Biochemist: The target is a PaaI family thioesterase from Bacteroidota, possibly just one domain of it.

Target sequence: MIYKNSTIDNLHAINKGTMMETLGIEYLELRDGYVYARMLVKKELSQPFGFMHGGAGVAMAESVGGVGSAFIVGLDHNEIRGQQMSVNYLKVAKVDTYVYAKAEIIHRGGRTHVWNIDLRNEDDQLVLTCRLTNFIISRP

Starting binder, a 63-residue minibinder: SPEKERRRAELEARSEDLLQRIAAVKAQIRASSDEARRKALRKELHSLVAQVYNIIREFMRLN

Predicted starting complex, target first:
């Protein structure tokens, strides 16, 4: 289910001129502790054999987890910084198809968030699964 | 609720203004070669982005 609202448009607007725009990350849903997004596997995101480069998937995963944490805590008095990420690469995603990222928070600490982030291809196969730890750095 | 609709309209107007200011600050950073000025502009950019996130979080509370 995809819906358009001011929240989604604001996220895309602040990403103009950044790597997230270059990757083409499209946010579909943002809720407390949940982010759903997609990305077209453009030829520029491919590896030589016509599949998505695994690093593009990792960059997407880190981006959606960062947005998820920023939404939860706000940025007035907090900075979100990626600390650690582990990734298992399981299936391929073809050029000119979409991958879909589902980020779900699994630990919401005062100083750390831990997210599970799964990317699935158009056949609903798990392309990669990721565990991301973000530091929540307090700034008075 | 009429009160909720008024607040949504206020938040939409504020976010449109903030996004225009964000675009302007980004352009100023690209145009500046003075590191002290670039540092000040990045601090302003951070503040503007934080304000957009506050609007996003408030939109979700109005549901």
């Amino acid at each position: 289910m995809i819906y358009k609202n001011s929240t989604i448009d604001n996220l895309h607007a602040i990403n103009k001129g950044t790597m997230m725009e270059t990757l083409g990350i499209e946010y579909l849903e943002l809720r407390d502790g949940y982010v759903y997004a997609r990305m077209l596997v453009k030829k520029e995101l491919s590896q030589p054999f016509g599949f998505m480069h695994g690093g593009a998937g990792v960059a997407m995963a880190e981006s959606v987890g960062g947005v998820g944490s920023a939404f939860i805590v706000g940025l007035d008095h907090n900075e979100i910084r990626g600390q650690q990420m582990s990734v298992n690469y399981l299936k391929v995603a073809k050029v000119d198809t979409y991958v879909y990222a589902k980020a779900e928070i699994i630990h919401r600490g005062g100083r750390t968030h831990v997210w599970n982030i799964d990317l699935r291809n158009e056949d609903d196969q798990l392309v990669l699964t990721c565990r991301l730890t973000n530091f929540i750095i307090s700034r008075p | 609720s009429p009160e909720k609709e008024r607040r949504r309209a206020e938040l939409e107007a504020r976010s449109e203004d903030l996004l225009q200011r964000i675009a302007a600050v980004k352009a100023q950073i690209r145009a500046s070669s003075d590191e002290a000025r670039r540092k000040a502009l990045r601090k302003e950019l951070h503040s503007l982005v934080a304000q957009v996130y506050n609007i996003i979080r408030e939109f979700m509370r109005l549901n």

Where does it sit?

Structural biologist: Its two helices meet the target's helical stretch from Ser6 to Ile14, a helical patch around Phe71, and the loop from Gly74 to Asp76. These structures and all effects on binding are a model's predictions, plausible perhaps, but unmeasured.

Biochemist: What does p.Tyr53Arg/p.Arg57Pro do in the binder's second helix?

Structural biologist: It is predicted to be very harmful. Tyr53 originally nestles among target Leu11, Ile14, Ala70, Phe71 and Leu75, while Arg57 hydrogen-bonds to the backbone of target Phe71 and Ile72. The mutant cannot be placed reliably, so its contacts are unknown.

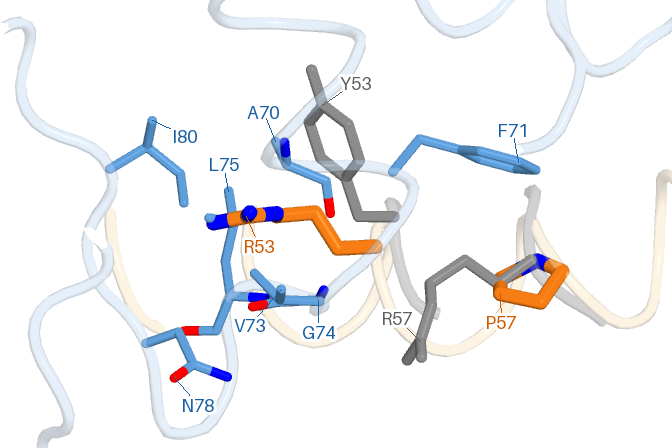
p.Tyr53Arg/p.Arg57Pro overlaid on the earlier pose near target Phe71 and Leu75, with old side chains gray, new ones orange and target residues blue. In every panel, a dashed line is a polar contact in that particular model; the text follows the consensus of the predictions, so the two can differ.

Biochemist: And p.Glu12Asp/p.Phe59Glu?

Structural biologist: Predicted affinity increases. On the first helix, Asp12 hydrogen-bonds to target Ser6, which Glu12 only grazed. On the second, Glu59 replaces Phe59's contact with Ser6 by a hydrogen bond to target Thr7. Both plausibly suit these hydroxyl groups, and this becomes the working design.

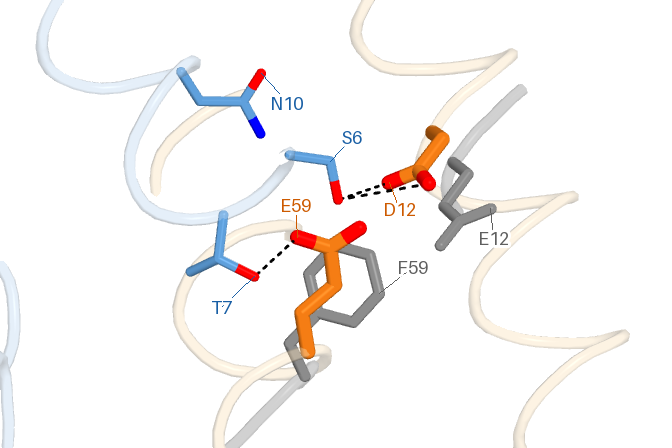
p.Glu12Asp/p.Phe59Glu beside target Ser6, Thr7 and Asn10.

Biochemist: What about p.Leu19Gln/p.Met60Phe?

Structural biologist: It is predicted to be harmless, with no real gain. Gln19, on the first helix, keeps leucine's contact with target Ala13 and hydrogen-bonds to Asn10. Phe60, on the second, retains target Phe71 but trades Tyr3, Thr7 and Leu30 for Arg31. Neither is kept.

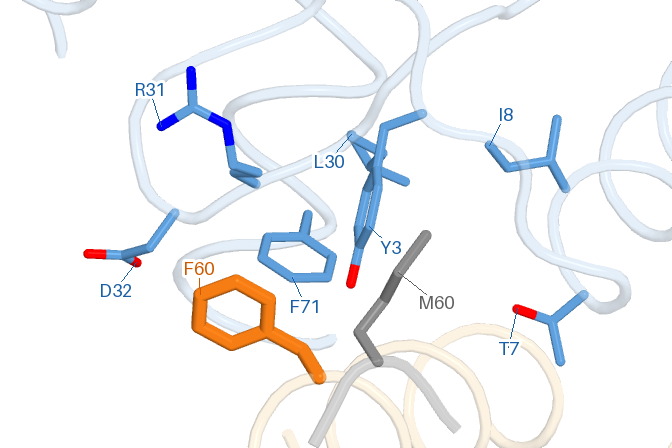
p.Met60Phe among target Tyr3, Leu30, Arg31 and Phe71.

Biochemist: How does p.Glu59Gln/p.Met60Val fare?

Structural biologist: It is predicted to boost binding greatly. Glu59 bonded only to target Thr7, whereas Gln59 hydrogen-bonds to Ser6, Thr7 and Asn10, probably because an amide both donates and accepts. Val60 keeps only target Phe71 of methionine's partners. Their contributions cannot be separated, and both join the working design.

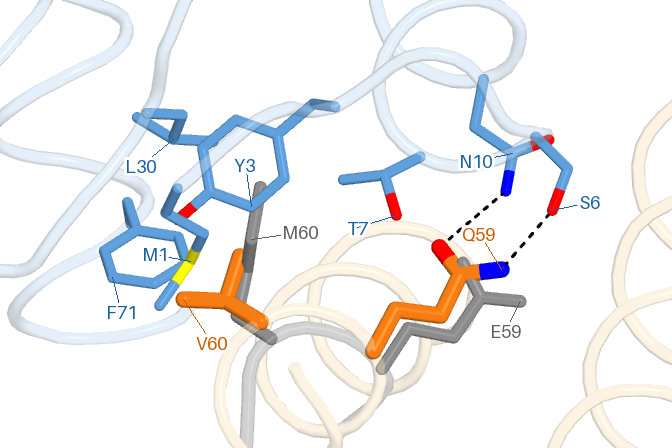
p.Glu59Gln/p.Met60Val with target Ser6, Thr7, Asn10 and Phe71.

Biochemist: And p.Tyr53Glu/p.Gln59Arg?

Structural biologist: Predicted affinity decreases sharply. The binder adopts another pose, where Glu53, away from tyrosine's hydrophobic patch, forms a salt bridge with target Arg38 but lies near the like-charged Glu26. Arg59 finds no lasting partner to replace glutamine's. We keep the working design.

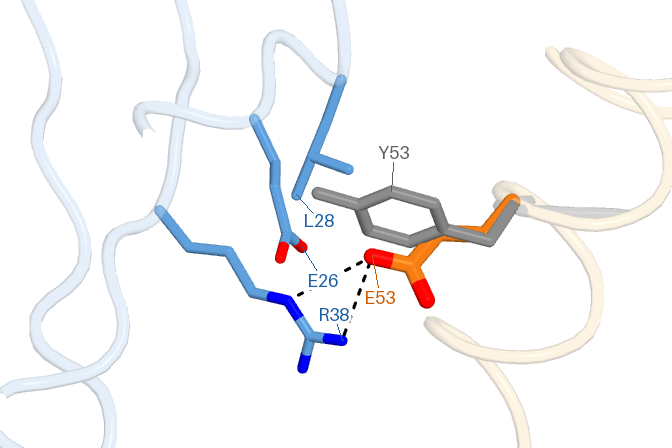
p.Tyr53Glu near target Glu26 and Arg38, with the old binder overlaid on the new pose.

Biochemist: What about p.Ile56Met alone, in the second helix?

Structural biologist: This mutation is predicted to improve binding. Methionine lies against target Thr7, Asn10 and Leu11, as isoleucine did, but gives up Phe71. The contacts don't explain the gain, though a flexible, unbranched chain may fit more comfortably. Met56 enters the working design.

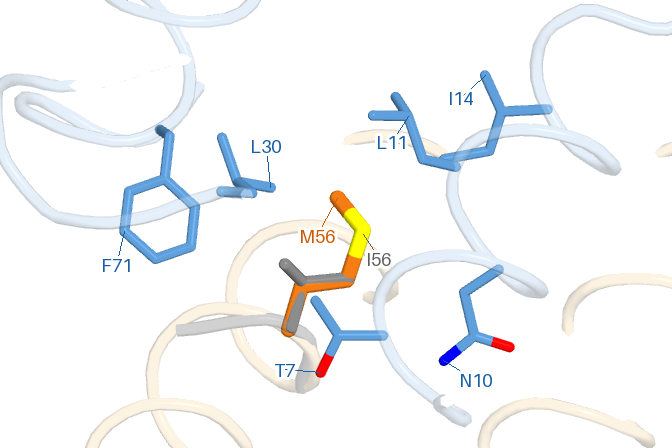
p.Ile56Met amid target Thr7, Asn10, Leu11 and Phe71.

Biochemist: And p.Ser15Thr/p.His46Tyr, one on each helix?

Structural biologist: The pair is predicted to impair binding. Thr15 touches target Asn10 without serine's hydrogen bond. Tyr46 reaches target Leu75, Glu79 and the Asn78 backbone, but loses histidine's hydrogen bond to Arg139. Binder Leu19 and Ala50 also shed contacts. The losses apparently outweigh the gains, so both are dropped.

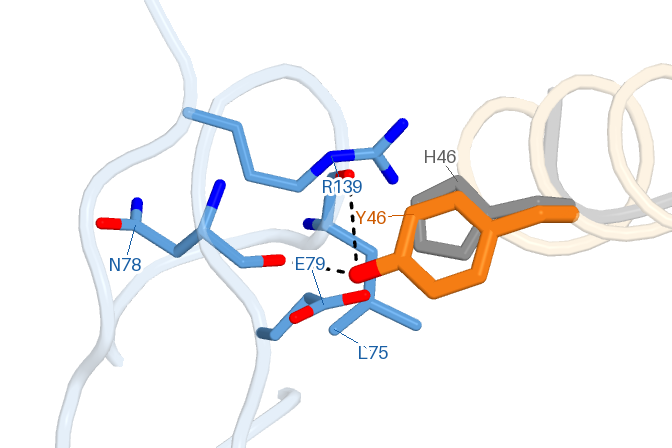
p.His46Tyr with target Leu75, Asn78, Glu79 and Arg139.

Biochemist: How about p.Ser15Ala/p.Asn54Arg?

Structural biologist: Predicted affinity is essentially unchanged. Ala15 cannot hydrogen-bond to target Asn10, while Arg54, on the second helix, turns asparagine's hydrogen bond with target Asp76 into a salt bridge. These may cancel, and the working design stands.

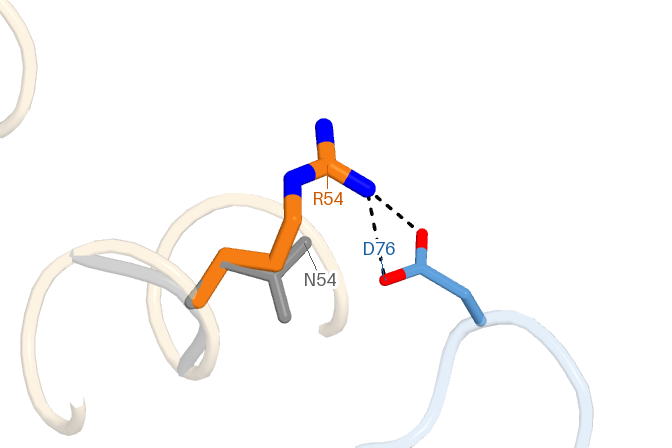
p.Asn54Arg beside target Asp76.

Biochemist: What happens with p.Tyr53His/p.Arg57Pro?

Structural biologist: This design is predicted to diminish binding. The smaller, more polar His53 keeps target Leu75 but loses Ile14, Ala70 and Phe71. Pro57 touches Phe71 without arginine's backbone bonds, and may strain the helix. Binder Ser15 and Gln59 lose hydrogen bonding too. It is set aside.

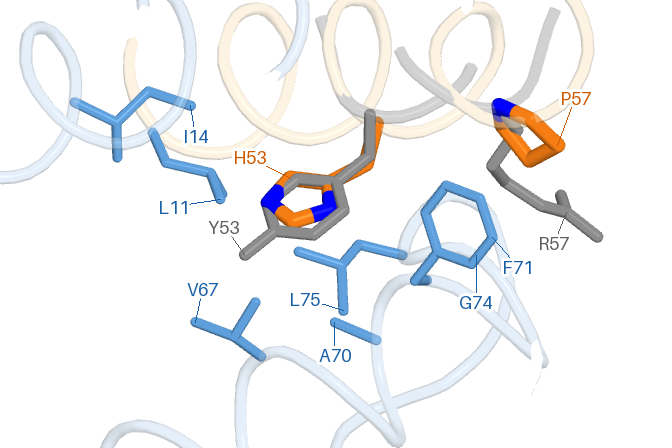
p.Tyr53His/p.Arg57Pro near target Ile14, Ala70, Phe71 and Leu75.

Biochemist: And p.Asn54Asp/p.Gln59Leu?

Structural biologist: That is predicted to be harmful. Asp54 loses the hydrogen bond to target Asp76, whose charge presumably repels it. Leu59 rests against target Ser6 but cannot replace glutamine's bonds to Thr7 and Asn10. Neither is kept.

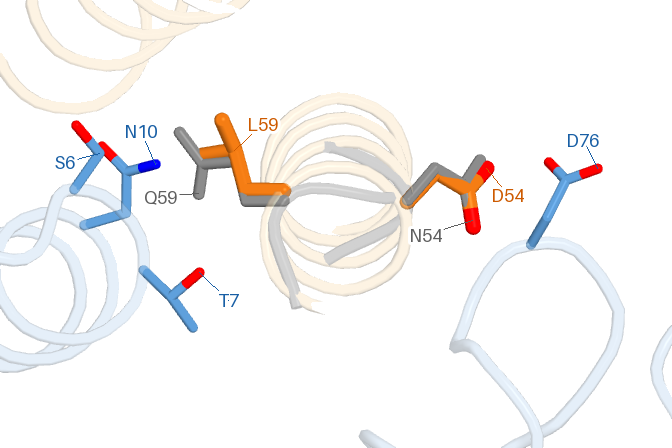
p.Asn54Asp/p.Gln59Leu with target Ser6, Thr7, Asn10 and Asp76.

Biochemist: What about p.Val49Trp/p.Asn54Gln, both on the second helix?

Structural biologist: Predicted affinity decreases steeply. Trp49 meets target Ile14 as valine did, but binder Lys26 loses its bond to that residue's backbone, perhaps through crowding. Gln54 only brushes target Asp76, without asparagine's hydrogen bond. The working design remains.

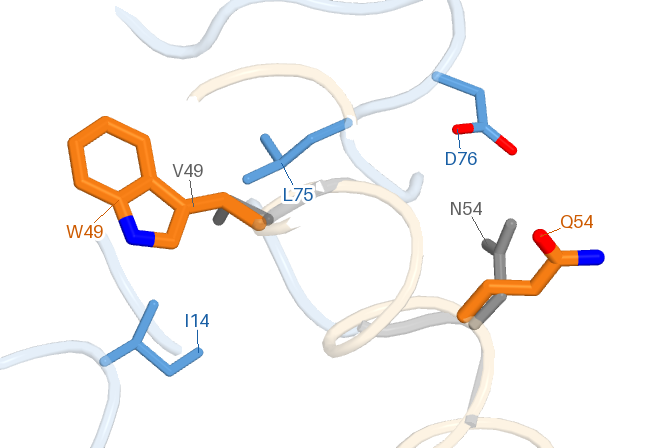
p.Val49Trp/p.Asn54Gln near target Ile14, Leu75 and Asp76.

Biochemist: And p.Val52Ala/p.Arg57Pro?

Structural biologist: It is predicted to impair binding severely. Val52, on the second helix, sits against target Asn10 and Ile14, which alanine scarcely reaches. Pro57 again lacks the bonds to the target backbone. Either loss could matter, and both mutations are discarded.

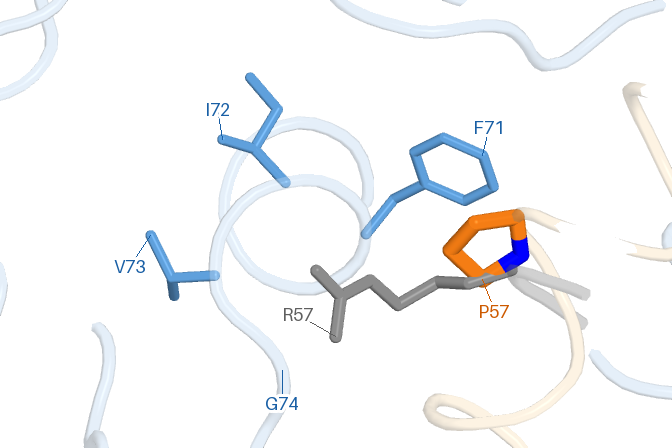
p.Arg57Pro beside target Phe71, Ile72 and Gly74.

Biochemist: How does p.Met56Leu/p.Arg57Ala do?

Structural biologist: It is predicted to diminish binding greatly, and is not kept. Leu56 retains methionine's partners and adds target Phe71, while Ala57 loses the backbone bonds and target Gly74. Alanine suits helices, so arginine's own contacts probably matter beyond any strain from proline, though leucine may share the blame.

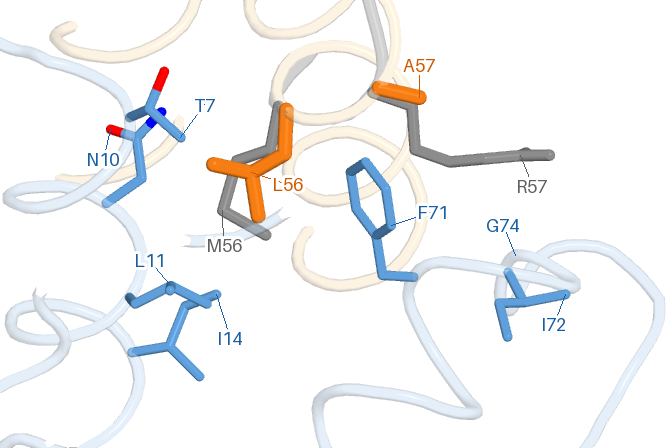
p.Met56Leu/p.Arg57Ala with target Asn10, Leu11, Phe71 and Ile72.

Biochemist: And p.Gln59Phe/p.Val60Glu?

Structural biologist: Predicted affinity decreases. Restoring Phe59 leaves contact with target Ser6 but no hydrogen bonds. Glu60 touches target Phe71 as valine did, though a carboxylate probably suits that ring less well. The working design is unchanged.

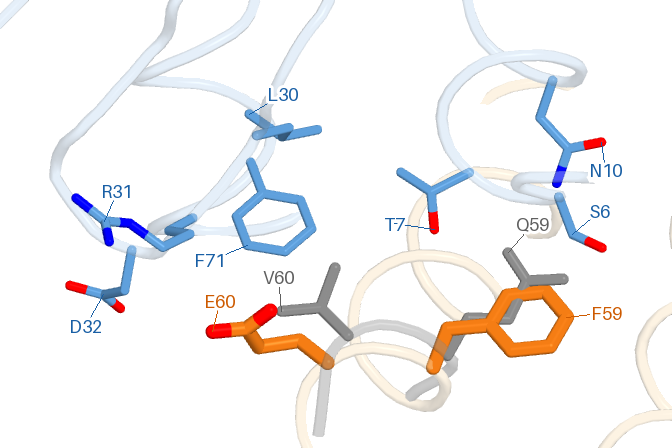
p.Gln59Phe/p.Val60Glu near target Ser6, Thr7, Asn10 and Phe71.

Biochemist: What about p.Ala50Ile/p.Gln59Pro?

Structural biologist: This pair is predicted to be highly harmful. Ile50, on the second helix, meets the same target Leu75 and Asp76 as alanine, despite its bulk. Pro59 holds none of glutamine's contacts, and neighboring Val60 leaves target Phe71, possibly because proline distorts the helix. Both are dropped.

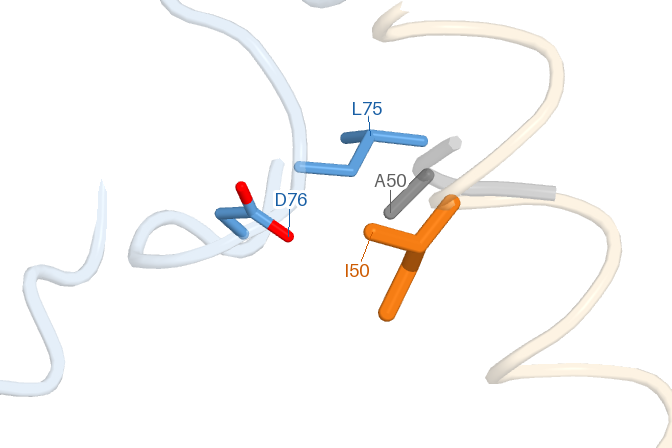
p.Ala50Ile beside target Leu75 and Asp76.

Biochemist: And p.Asp12Ser/p.Gln59Met?

Structural biologist: The design is predicted to impair binding. Ser12 loses aspartate's bond to target Ser6, Met59 only skims the Ser6 and Thr7 that glutamine engaged, and binder Ser15 lets go of target Asn10. The polar network seems to unravel, so the working design stays.

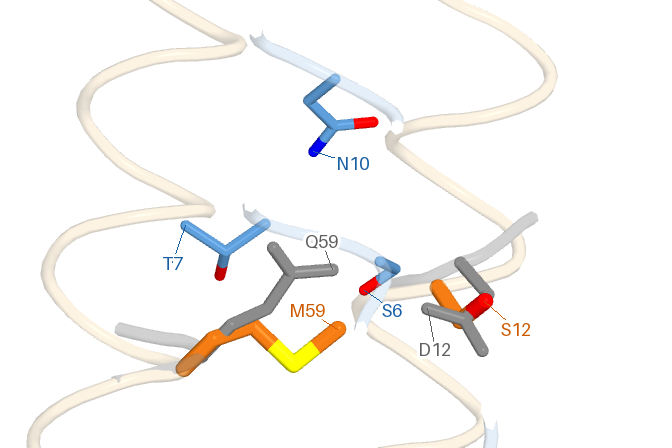
p.Asp12Ser/p.Gln59Met with target Ser6, Thr7 and Asn10.

Biochemist: What does p.Met56Phe/p.Arg57Tyr do?

Structural biologist: Predicted affinity decreases drastically, and no trustworthy arrangement emerges. The rings may fit poorly where methionine lay along target Thr7, Asn10 and Leu11 and arginine reached the target backbone, but that is conjecture. Neither is kept.

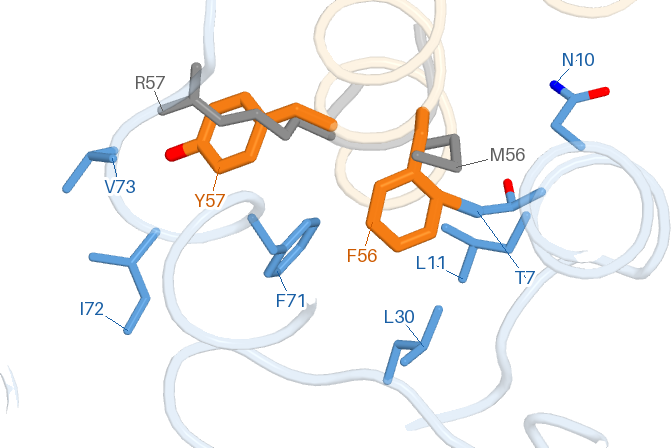
p.Met56Phe/p.Arg57Tyr near target Asn10, Leu11, Phe71 and Ile72.

Biochemist: Which design is best overall?

Structural biologist: The one carrying p.Glu12Asp/p.Ile56Met/p.Phe59Gln/p.Met60Val. It is predicted to improve binding greatly over the start, with a confidently modelled interface.

Final sequence: SPEKERRRAELDARSEDLLQRIAAVKAQIRASSDEARRKALRKELHSLVAQVYNIMREQVRLN

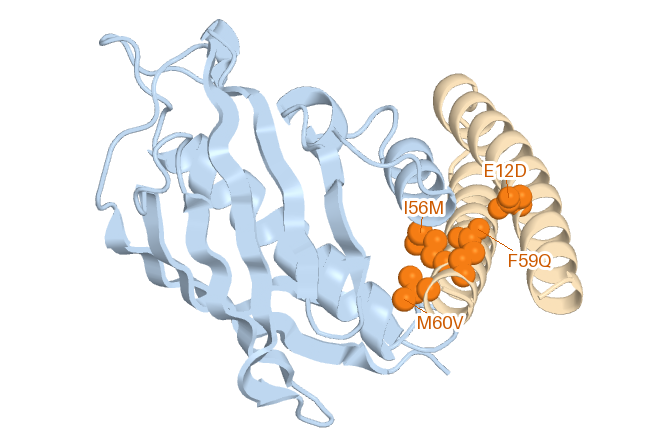
The final complex, with the target pale blue, the binder pale orange and side chains that differ from the start as orange spheres.

Biochemist: So what does this target want?

Structural biologist: The predictions favor a hydrophobic center with polar edges, mostly supplied by the binder's second helix. Tyr53 covers target Ile14, Ala70, Phe71 and Leu75, flanked by compact Val49, Ala50 and Val52. Flexible Met56 lies along the target's early helix, Val60 meets its Phe71, and Arg57 supplies hydrogen bonds to the backbone there.

At one edge, they favor binder Asp12, Ser15 and Gln59 as hydrogen-bonding partners for target Ser6, Thr7 and Asn10. At the other, binder position 54 suits asparagine or arginine facing target Asp76, and His46 pairs with target Arg139.

They argue against proline in this helix, losing Arg57, charge at 53, acid at 54, great bulk at 49, and hydrophobic residues or arginine at 59. Only Met56 is assessed alone, so the other preferences are inferences from paired mutations and modelled contacts.